Designing an antibody Fv against a helical patch of TerB

This site on the tellurite resistance protein TerB from Tenacibaculum poses a problem of mixed chemistry. Aliphatic and aromatic side chains lie among lysines, histidines and a glutamate, so a binder has to cover nonpolar surface without stranding the polar groups beside it.

Target: MTEKKFSKHFYIHIAYLFYSLAMVDKKIEIDEKRKIVAIVERSWLETIENKEVIYETLRSLIKEKITSEEAFQKFKAFVIANKEYFTNDTAKKIIKASHSICEAFASKNKSELILLARIHKLLQTNEA

Starting Fv: VH: QVQLVQSGAEVKKPGSSVKVSCKASGYTFSDYPMHWVRQAPGQGLEWIGYIAPKYDTIEYNQKFKDKATITADESTNTAYMELSSLRSEDTAVYYCARISDFHSYWGQGTLVTVSS VL: DIQMTQSPSTLSASVGDRVTITCSASSSVYYLHWYQQKPGKAPKLLIYTTSSRASGVPARFSGSGSGTEFTLTISSLQPDDFATYYCHQMFSFPYTFGQGTKVEVK

A model of the two together, with the target as the first chain:
Amino acid sequence: MTEKKFSKHFYIHIAYLFYSLAMVDKKIEIDEKRKIVAIVERSWLETIENKEVIYETLRSLIKEKITSEEAFQKFKAFVIANKEYFTNDTAKKIIKASHSICEAFASKNKSELILLARIHKLLQTNEA
Amino acid sequence: QVQLVQSGAEVKKPGSSVKVSCKASGYTFSDYPMHWVRQAPGQGLEWIGYIAPKYDTIEYNQKFKDKATITADESTNTAYMELSSLRSEDTAVYYCARISDFHSYWGQGTLVTVSS
Amino acid sequence: DIQMTQSPSTLSASVGDRVTITCSASSSVYYLHWYQQKPGKAPKLLIYTTSSRASGVPARFSGSGSGTEFTLTISSLQPDDFATYYCHQMFSFPYTFGQGTKVEVK
Repeated sequence: MTEKKFSKHFYIHIAYLFYSLAMVDKKIEIDEKRKIVAIVERSWLETIENKEVIYETLRSLIKEKITSEEAFQKFKAFVIANKEYFTNDTAKKIIKASHSICEAFASKNKSELILLARIHKLLQTNEA
Repeated sequence: QVQLVQSGAEVKKPGSSVKVSCKASGYTFSDYPMHWVRQAPGQGLEWIGYIAPKYDTIEYNQKFKDKATITADESTNTAYMELSSLRSEDTAVYYCARISDFHSYWGQGTLVTVSS
Repeated sequence: DIQMTQSPSTLSASVGDRVTITCSASSSVYYLHWYQQKPGKAPKLLIYTTSSRASGVPARFSGSGSGTEFTLTISSLQPDDFATYYCHQMFSFPYTFGQGTKVEVK
């Protein structure tokens, strides 16, 4: 199983996904990165090393002003390329965490709901 | 075992088009994207794009968006790439490849030569 | 587009030499892959995700680096290693390769 060997790689792309949700119509501030990391910790019980990867990725995305759509496309490409990482269990955890991200950023706007639907479709179609 | 078998070499005149095929076996064709990569004589590798049938997704390198059309036929496990309005600088070996961050499988390549 | 710049473009070496090839990305890619290609053949994945050897790749091949700077090392060059080497990023569209490094007989 390659998931443990690639946990850094996996969490980089999780950061892209959650950044895309958080940034749909707003900018992420320093304190808001902690909300994302906390949700990941509840979902995967991660090490200090993996938390650092998430923070560094989010910092880079903010600095480079990556758009929500660009970040989502990066996550989508990762899912499509790496089917073996996206078991039914992993997909369910990602979907649950994605809902938590939307709740944490206190948004019910149409753009976030559309993006959530795209995430559901992407991860469910990966289940043949 | 994964195998990608491409159609044979083509010699084409400028202004015409060519369609290269890539038949896949040894895996569930629709589960993985099929990439196209070109290599002009004596030069490096350039990514053209991919098709991911399961996700109804086609991605192009913007450089090739107006040159290449990527399609797939799931019933025959075959990916296609059509090159239009051929010019001499389109002369290259064209590869299909199943690529991830962990594995890659390549076809044998198809030489497309464009000459008057 | 993320430009991948390899150095050197051509390297003349003898069997037994330590060979080092570098790849510089115009922006951070976090990890990259190395391919080996021999004339008339398709590229072959050598190193994936910066430092992991693909199946069947000898231990004399190693990779390292992070961010924008990456290195492929052949600790003791063998006759089978005369080839062209490409770095490759699959982090950001469009996916890009370095220009290549040809390792040839001295």

All structures and binding outcomes here are computational predictions, with no assay behind them. Antibody residues are labelled HC (heavy chain) or LC (light chain) and numbered sequentially along each chain; unlabelled residues belong to TerB. Each step is made on, and compared with, the best design so far, called the reference.

The first step, HC p.Tyr32Lys/p.Ile99Thr, is predicted to destabilize the complex severely. In the reference, HC Tyr32 in CDR-H1 lies against Lys83, and HC Ile99 in CDR-H3 grazes Ala81. The mutant has no reliable pose. Putting a positive charge beside Lys83 could be costly, but so could shrinking the isoleucine.

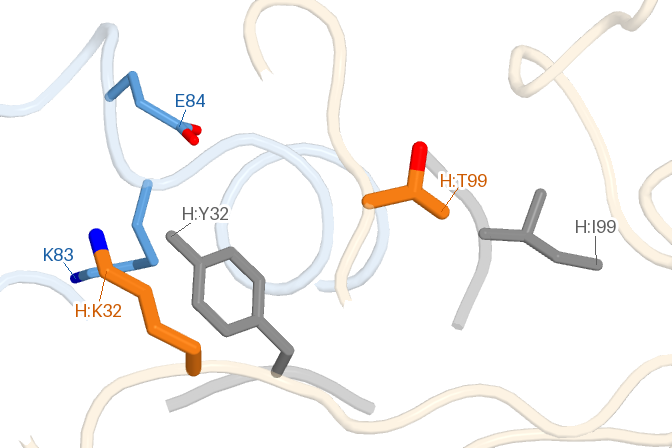
HC p.Tyr32Lys/p.Ile99Thr near Lys83 and Glu84, with old side chains gray, new ones orange and target residues blue. Dashes in these pictures mark polar contacts in a single prediction; the description keeps to bonds found in a majority of the models.

HC p.Asp101Glu is predicted to be harmless, with no real gain. This CDR-H3 residue keeps its backbone hydrogen bond to Asn82, while the longer side chain packs there and hydrogen-bonds to His9 and Tyr85. The added contacts bring no net benefit, so the aspartate stays.

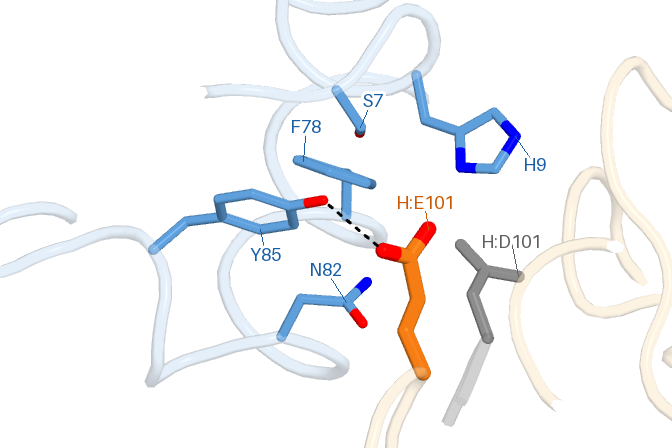
HC p.Asp101Glu with His9, Asn82 and Tyr85.

HC p.His103Ser, also in CDR-H3, is predicted to stabilize the complex and becomes the reference. Both side chains only brush Glu84, so local contacts do not explain the gain. Elsewhere, LC Ser92 picks up a hydrogen bond to Lys74; perhaps the smaller residue lets the Fv settle differently.

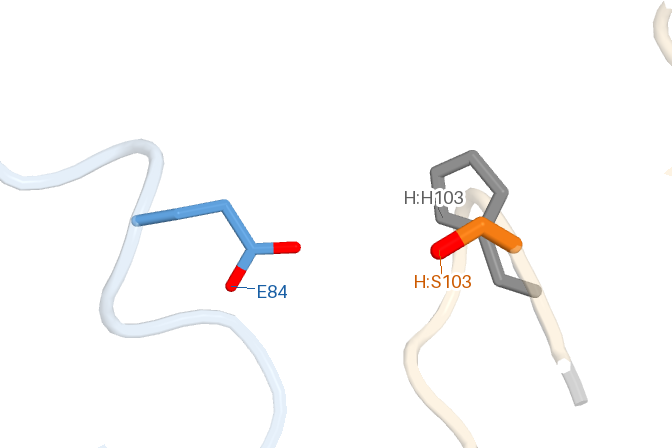
HC p.His103Ser beside Glu84.

Combining HC p.Ser103Arg with LC p.Tyr31Ser/p.Thr49Tyr is predicted to be very harmful. Beforehand, LC Tyr31 in CDR-L1 packs against His9 and His13, LC Thr49 in CDR-L2 meets His9, and HC Ser103 skims Glu84. Afterwards no dependable pose emerges. Crowding by the arginine or the new tyrosine is plausible, but the causes cannot be separated.

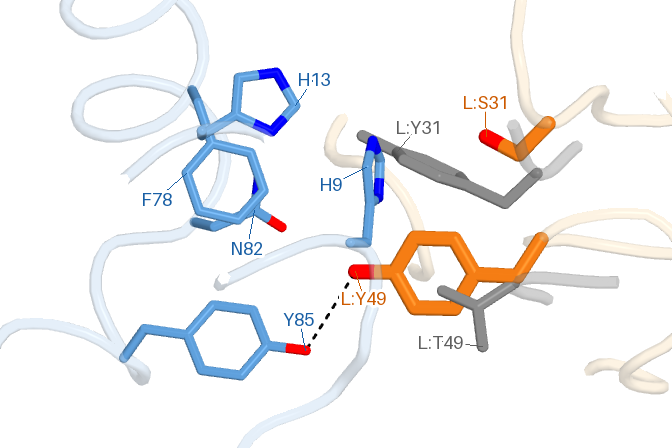
LC p.Tyr31Ser/p.Thr49Tyr with His9, His13 and Tyr85.

LC p.Tyr48Glu/p.Ser52Glu is predicted to leave stability essentially unchanged and is not kept. Framework position LC 48 has no lasting target contact either way, and LC 52 in CDR-L2 loses its faint touch on Lys5. Contacts appear elsewhere, including a hydrogen bond from HC Ser100 to Glu84, but neither glutamate pairs with a lysine.

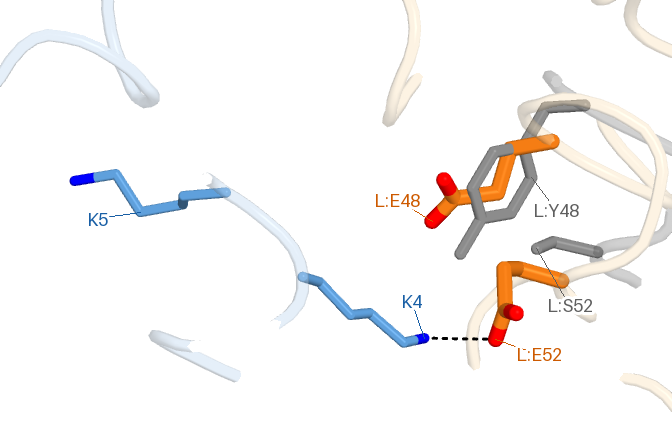
LC p.Tyr48Glu/p.Ser52Glu near Lys4 and Lys5.

With LC p.Phe91Leu, the prediction is a less stable complex. The CDR-L3 phenylalanine rests on Ile12, His13 and Tyr16, whereas leucine only just reaches the latter two. This isolated mutation suggests that hydrophobicity is not enough here, and that the patch needs the reach and flat face of a ring.

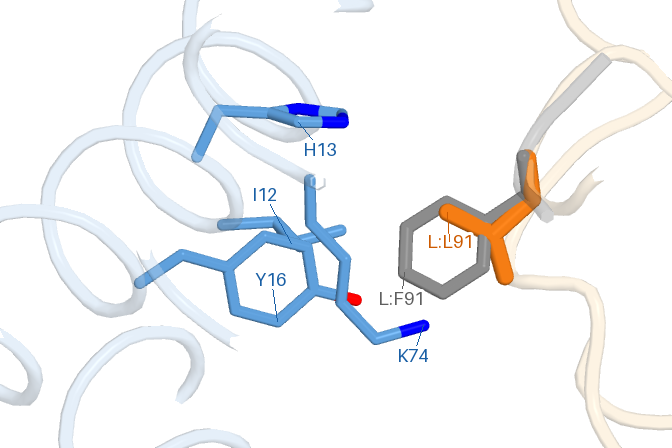
LC p.Phe91Leu among Ile12, His13, Tyr16 and Lys74.

LC p.Tyr30Phe/p.Thr49Trp/p.Tyr95Asp is predicted to be strongly destabilizing. In the reference, LC Tyr30 covers Ile12, LC Thr49 sits against His9, and LC Tyr95 in CDR-L3 lightly touches Ala77. The mutant cannot be placed with confidence. Tryptophan may be too large beside His9, or aspartate may suit its nonpolar neighbour poorly.

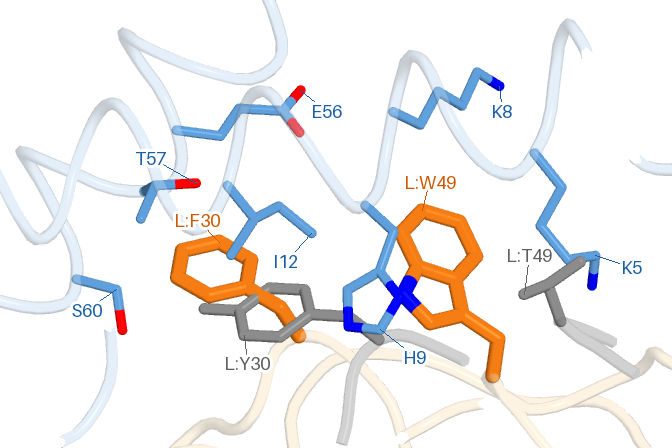
LC p.Tyr30Phe/p.Thr49Trp near Lys8, His9 and Ile12.

For HC p.Asp31Tyr/p.Phe102Tyr, the predicted effect is very harmful. HC Tyr31 packs against Lys83 more than the aspartate did, but removes a negative charge beside that lysine. In CDR-H3, HC Phe102 lies on Asn82 and Tyr85, and its replacement keeps only Tyr85. Either the lost charge or a poorly accommodated hydroxyl could be responsible.

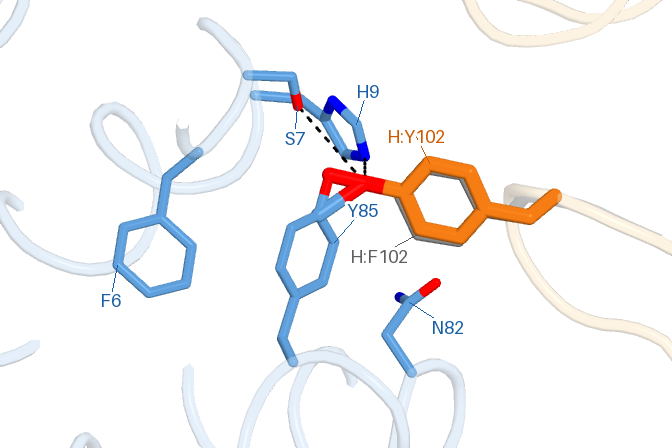
HC p.Phe102Tyr with His9, Asn82 and Tyr85.

HC p.Thr57Asn together with LC p.Phe93Tyr/p.Tyr95Phe is predicted to destabilize the complex greatly. HC Thr57 in CDR-H2 had packed on Ile80, and LC Phe93 in CDR-L3 on Ala77, with LC Tyr95 just brushing that alanine. No credible pose remains. The first two mutations add polarity against nonpolar partners, a possible but untested explanation.

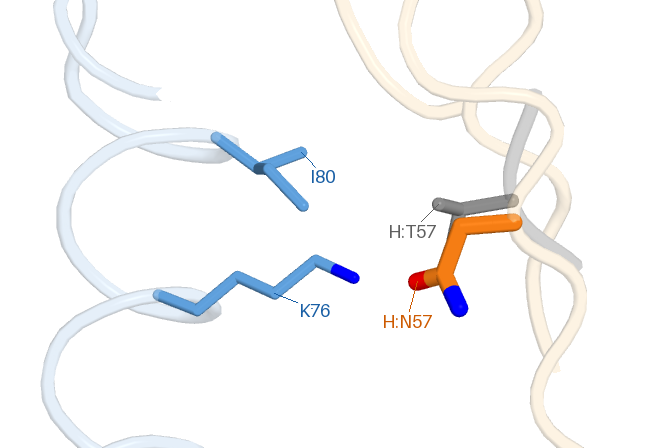
HC p.Thr57Asn near Lys76 and Ile80.

LC p.Ser92Lys is predicted to be harmful. The CDR-L3 serine hydrogen-bonds to Lys74, while the lysine makes only glancing contact. Exchanging a hydrogen-bond acceptor for a like charge is the likely cost.

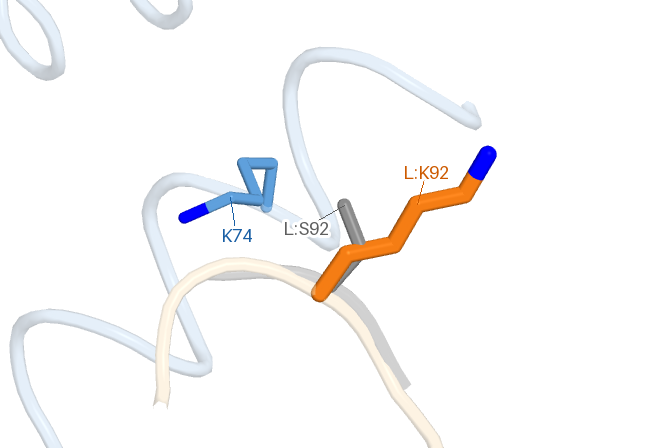
LC p.Ser92Lys beside Lys74.

HC p.Ser30Thr with LC p.Tyr31Asp/p.Thr50Ala is predicted to be helpful, and all three carry forward. LC Asp31 gives up the tyrosine's contact with His13, stays against His9 and hydrogen-bonds to its backbone. HC 30 and LC 50 have no steady target contact before or after. Meanwhile HC Ser100 engages Asn82 and Glu84, HC Asp101 trades its hydrogen bond to Asn82 for one to Tyr85, and LC Ser92 loses its bond to Lys74. The interface shifts broadly, and no single mutation can take the credit.

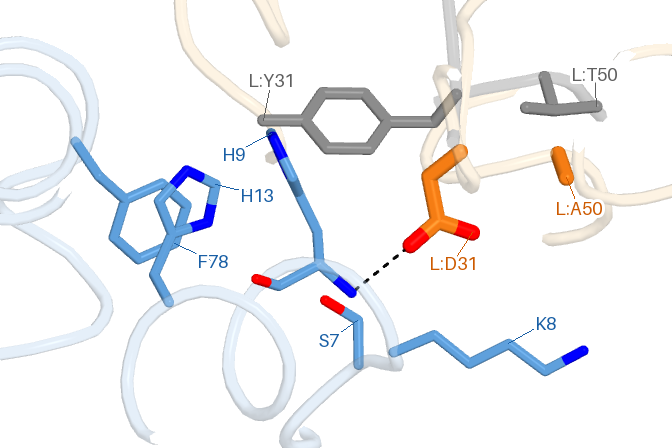
LC p.Tyr31Asp/p.Thr50Ala near Ser7, His9 and His13.

LC p.Tyr30Gly/p.Asp31Thr is predicted to stabilize the complex further, making it the new reference. LC Gly30 merely skirts Lys8, His9 and Ile12, where the tyrosine had packed on Ile12. LC Thr31 still rests on His9 but lacks the backbone hydrogen bond. These losses do not explain a gain, although a slimmer, more flexible CDR-L1 may fit the helix better.

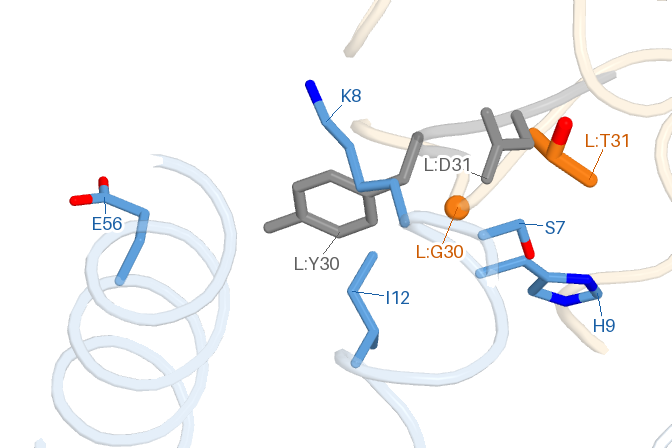
LC p.Tyr30Gly/p.Asp31Thr with Lys8, His9 and Ile12.

A large destabilization is predicted for LC p.Gly30Leu/p.Thr31Tyr/p.Phe93Pro. It adds bulk beside His9 and Ile12 and removes the ring covering Ala77, and the pose becomes uncertain. Earlier references accommodated tyrosine at both CDR-L1 positions, so size alone is an incomplete explanation. Proline could also distort CDR-L3.

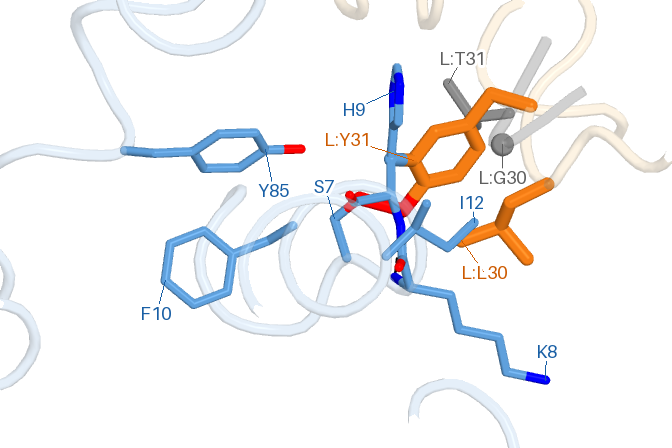
LC p.Gly30Leu/p.Thr31Tyr near Lys8, His9 and Ile12.

HC p.Tyr50Gln comes out as harmless in the prediction, but no better, and is set aside. The CDR-H2 tyrosine packs on Ile80, while glutamine finds no stable partner; HC Phe102 also loses contact with Lys4. Both contacts seem dispensable, perhaps in part because other residues still cover Ile80.

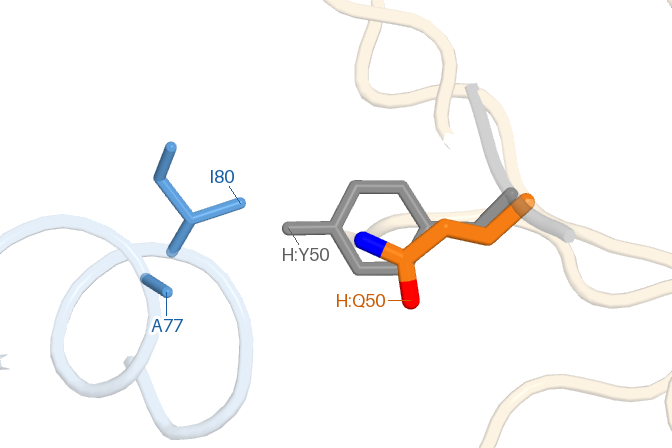
HC p.Tyr50Gln near Ala77 and Ile80.

HC p.Ile99Leu/p.Ser103Arg plus LC p.Gly30Leu is predicted to be highly harmful. HC Leu99 grazes Ala81 as the isoleucine did. HC Ser103 by now hydrogen-bonds to Glu84, but arginine makes no lasting contact despite its complementary charge. LC Leu30 gains packing on Ile12 and Tyr16, while LC Phe91 shifts from His9 toward Tyr16 and the HC loses contacts with Ile80 and Lys4. LC Ser92 regains its bond to Lys74. The new contacts may come at the price of a poorer overall fit.

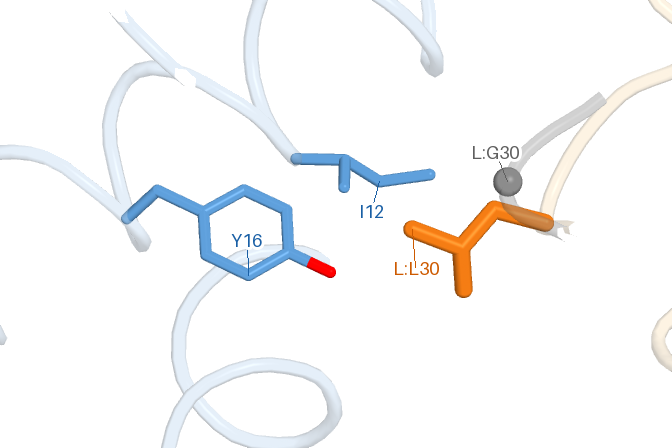
LC p.Gly30Leu with Ile12 and Tyr16, the old binder overlaid on the new pose.

The best design overall carries HC p.Ser30Thr/p.His103Ser and LC p.Tyr30Gly/p.Tyr31Thr/p.Thr50Ala. It is predicted to be far more favorable than the start, with a confidently modelled interface.

Final Fv: VH: QVQLVQSGAEVKKPGSSVKVSCKASGYTFTDYPMHWVRQAPGQGLEWIGYIAPKYDTIEYNQKFKDKATITADESTNTAYMELSSLRSEDTAVYYCARISDFSSYWGQGTLVTVSS VL: DIQMTQSPSTLSASVGDRVTITCSASSSVGTLHWYQQKPGKAPKLLIYTASSRASGVPARFSGSGSGTEFTLTISSLQPDDFATYYCHQMFSFPYTFGQGTKVEVK

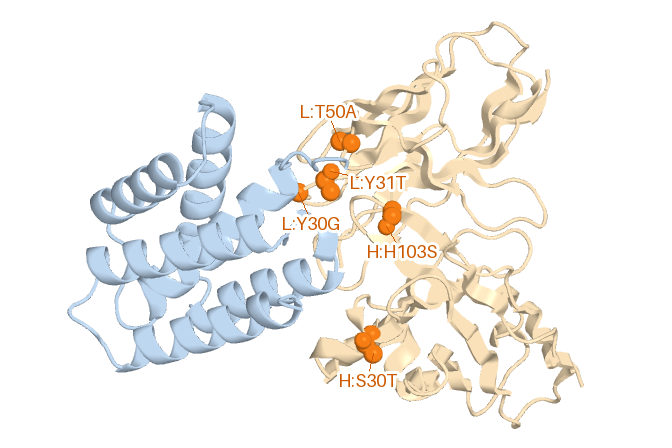
The whole final complex, with TerB pale blue, the Fv pale orange and side chains that differ from the start as orange spheres.

The predictions favor an aromatic ring at LC 91, where phenylalanine contacts His9, Ile12, His13 and Lys74. The design also retains nonpolar cover from LC Phe93 on Ala77, HC Pro33 and HC Tyr55 on Ile80, and HC Phe102 on Lys4, Glu84 and Tyr85, though none is tested alone. HC Tyr32 packs on Lys83, and HC Asp31 forms a salt bridge with it.

At the polar centre, the predictions favor a compact, hydrogen-bonding CDR-H3: HC Ser100 and HC Ser103 toward Glu84, and an acid at HC 101, aspartate or glutamate, toward His9, Asn82 and Tyr85. Near the His9 helix they lean toward small residues at LC 30, LC 31 and LC 49, on evidence from combined mutations. They disfavor leucine at LC 91 and lysine at LC 92, facing Lys74. Arginine at HC 103, leucine at LC 30 and large aromatics at LC 49 also deserve caution, since each appears only in combinations predicted to be very harmful.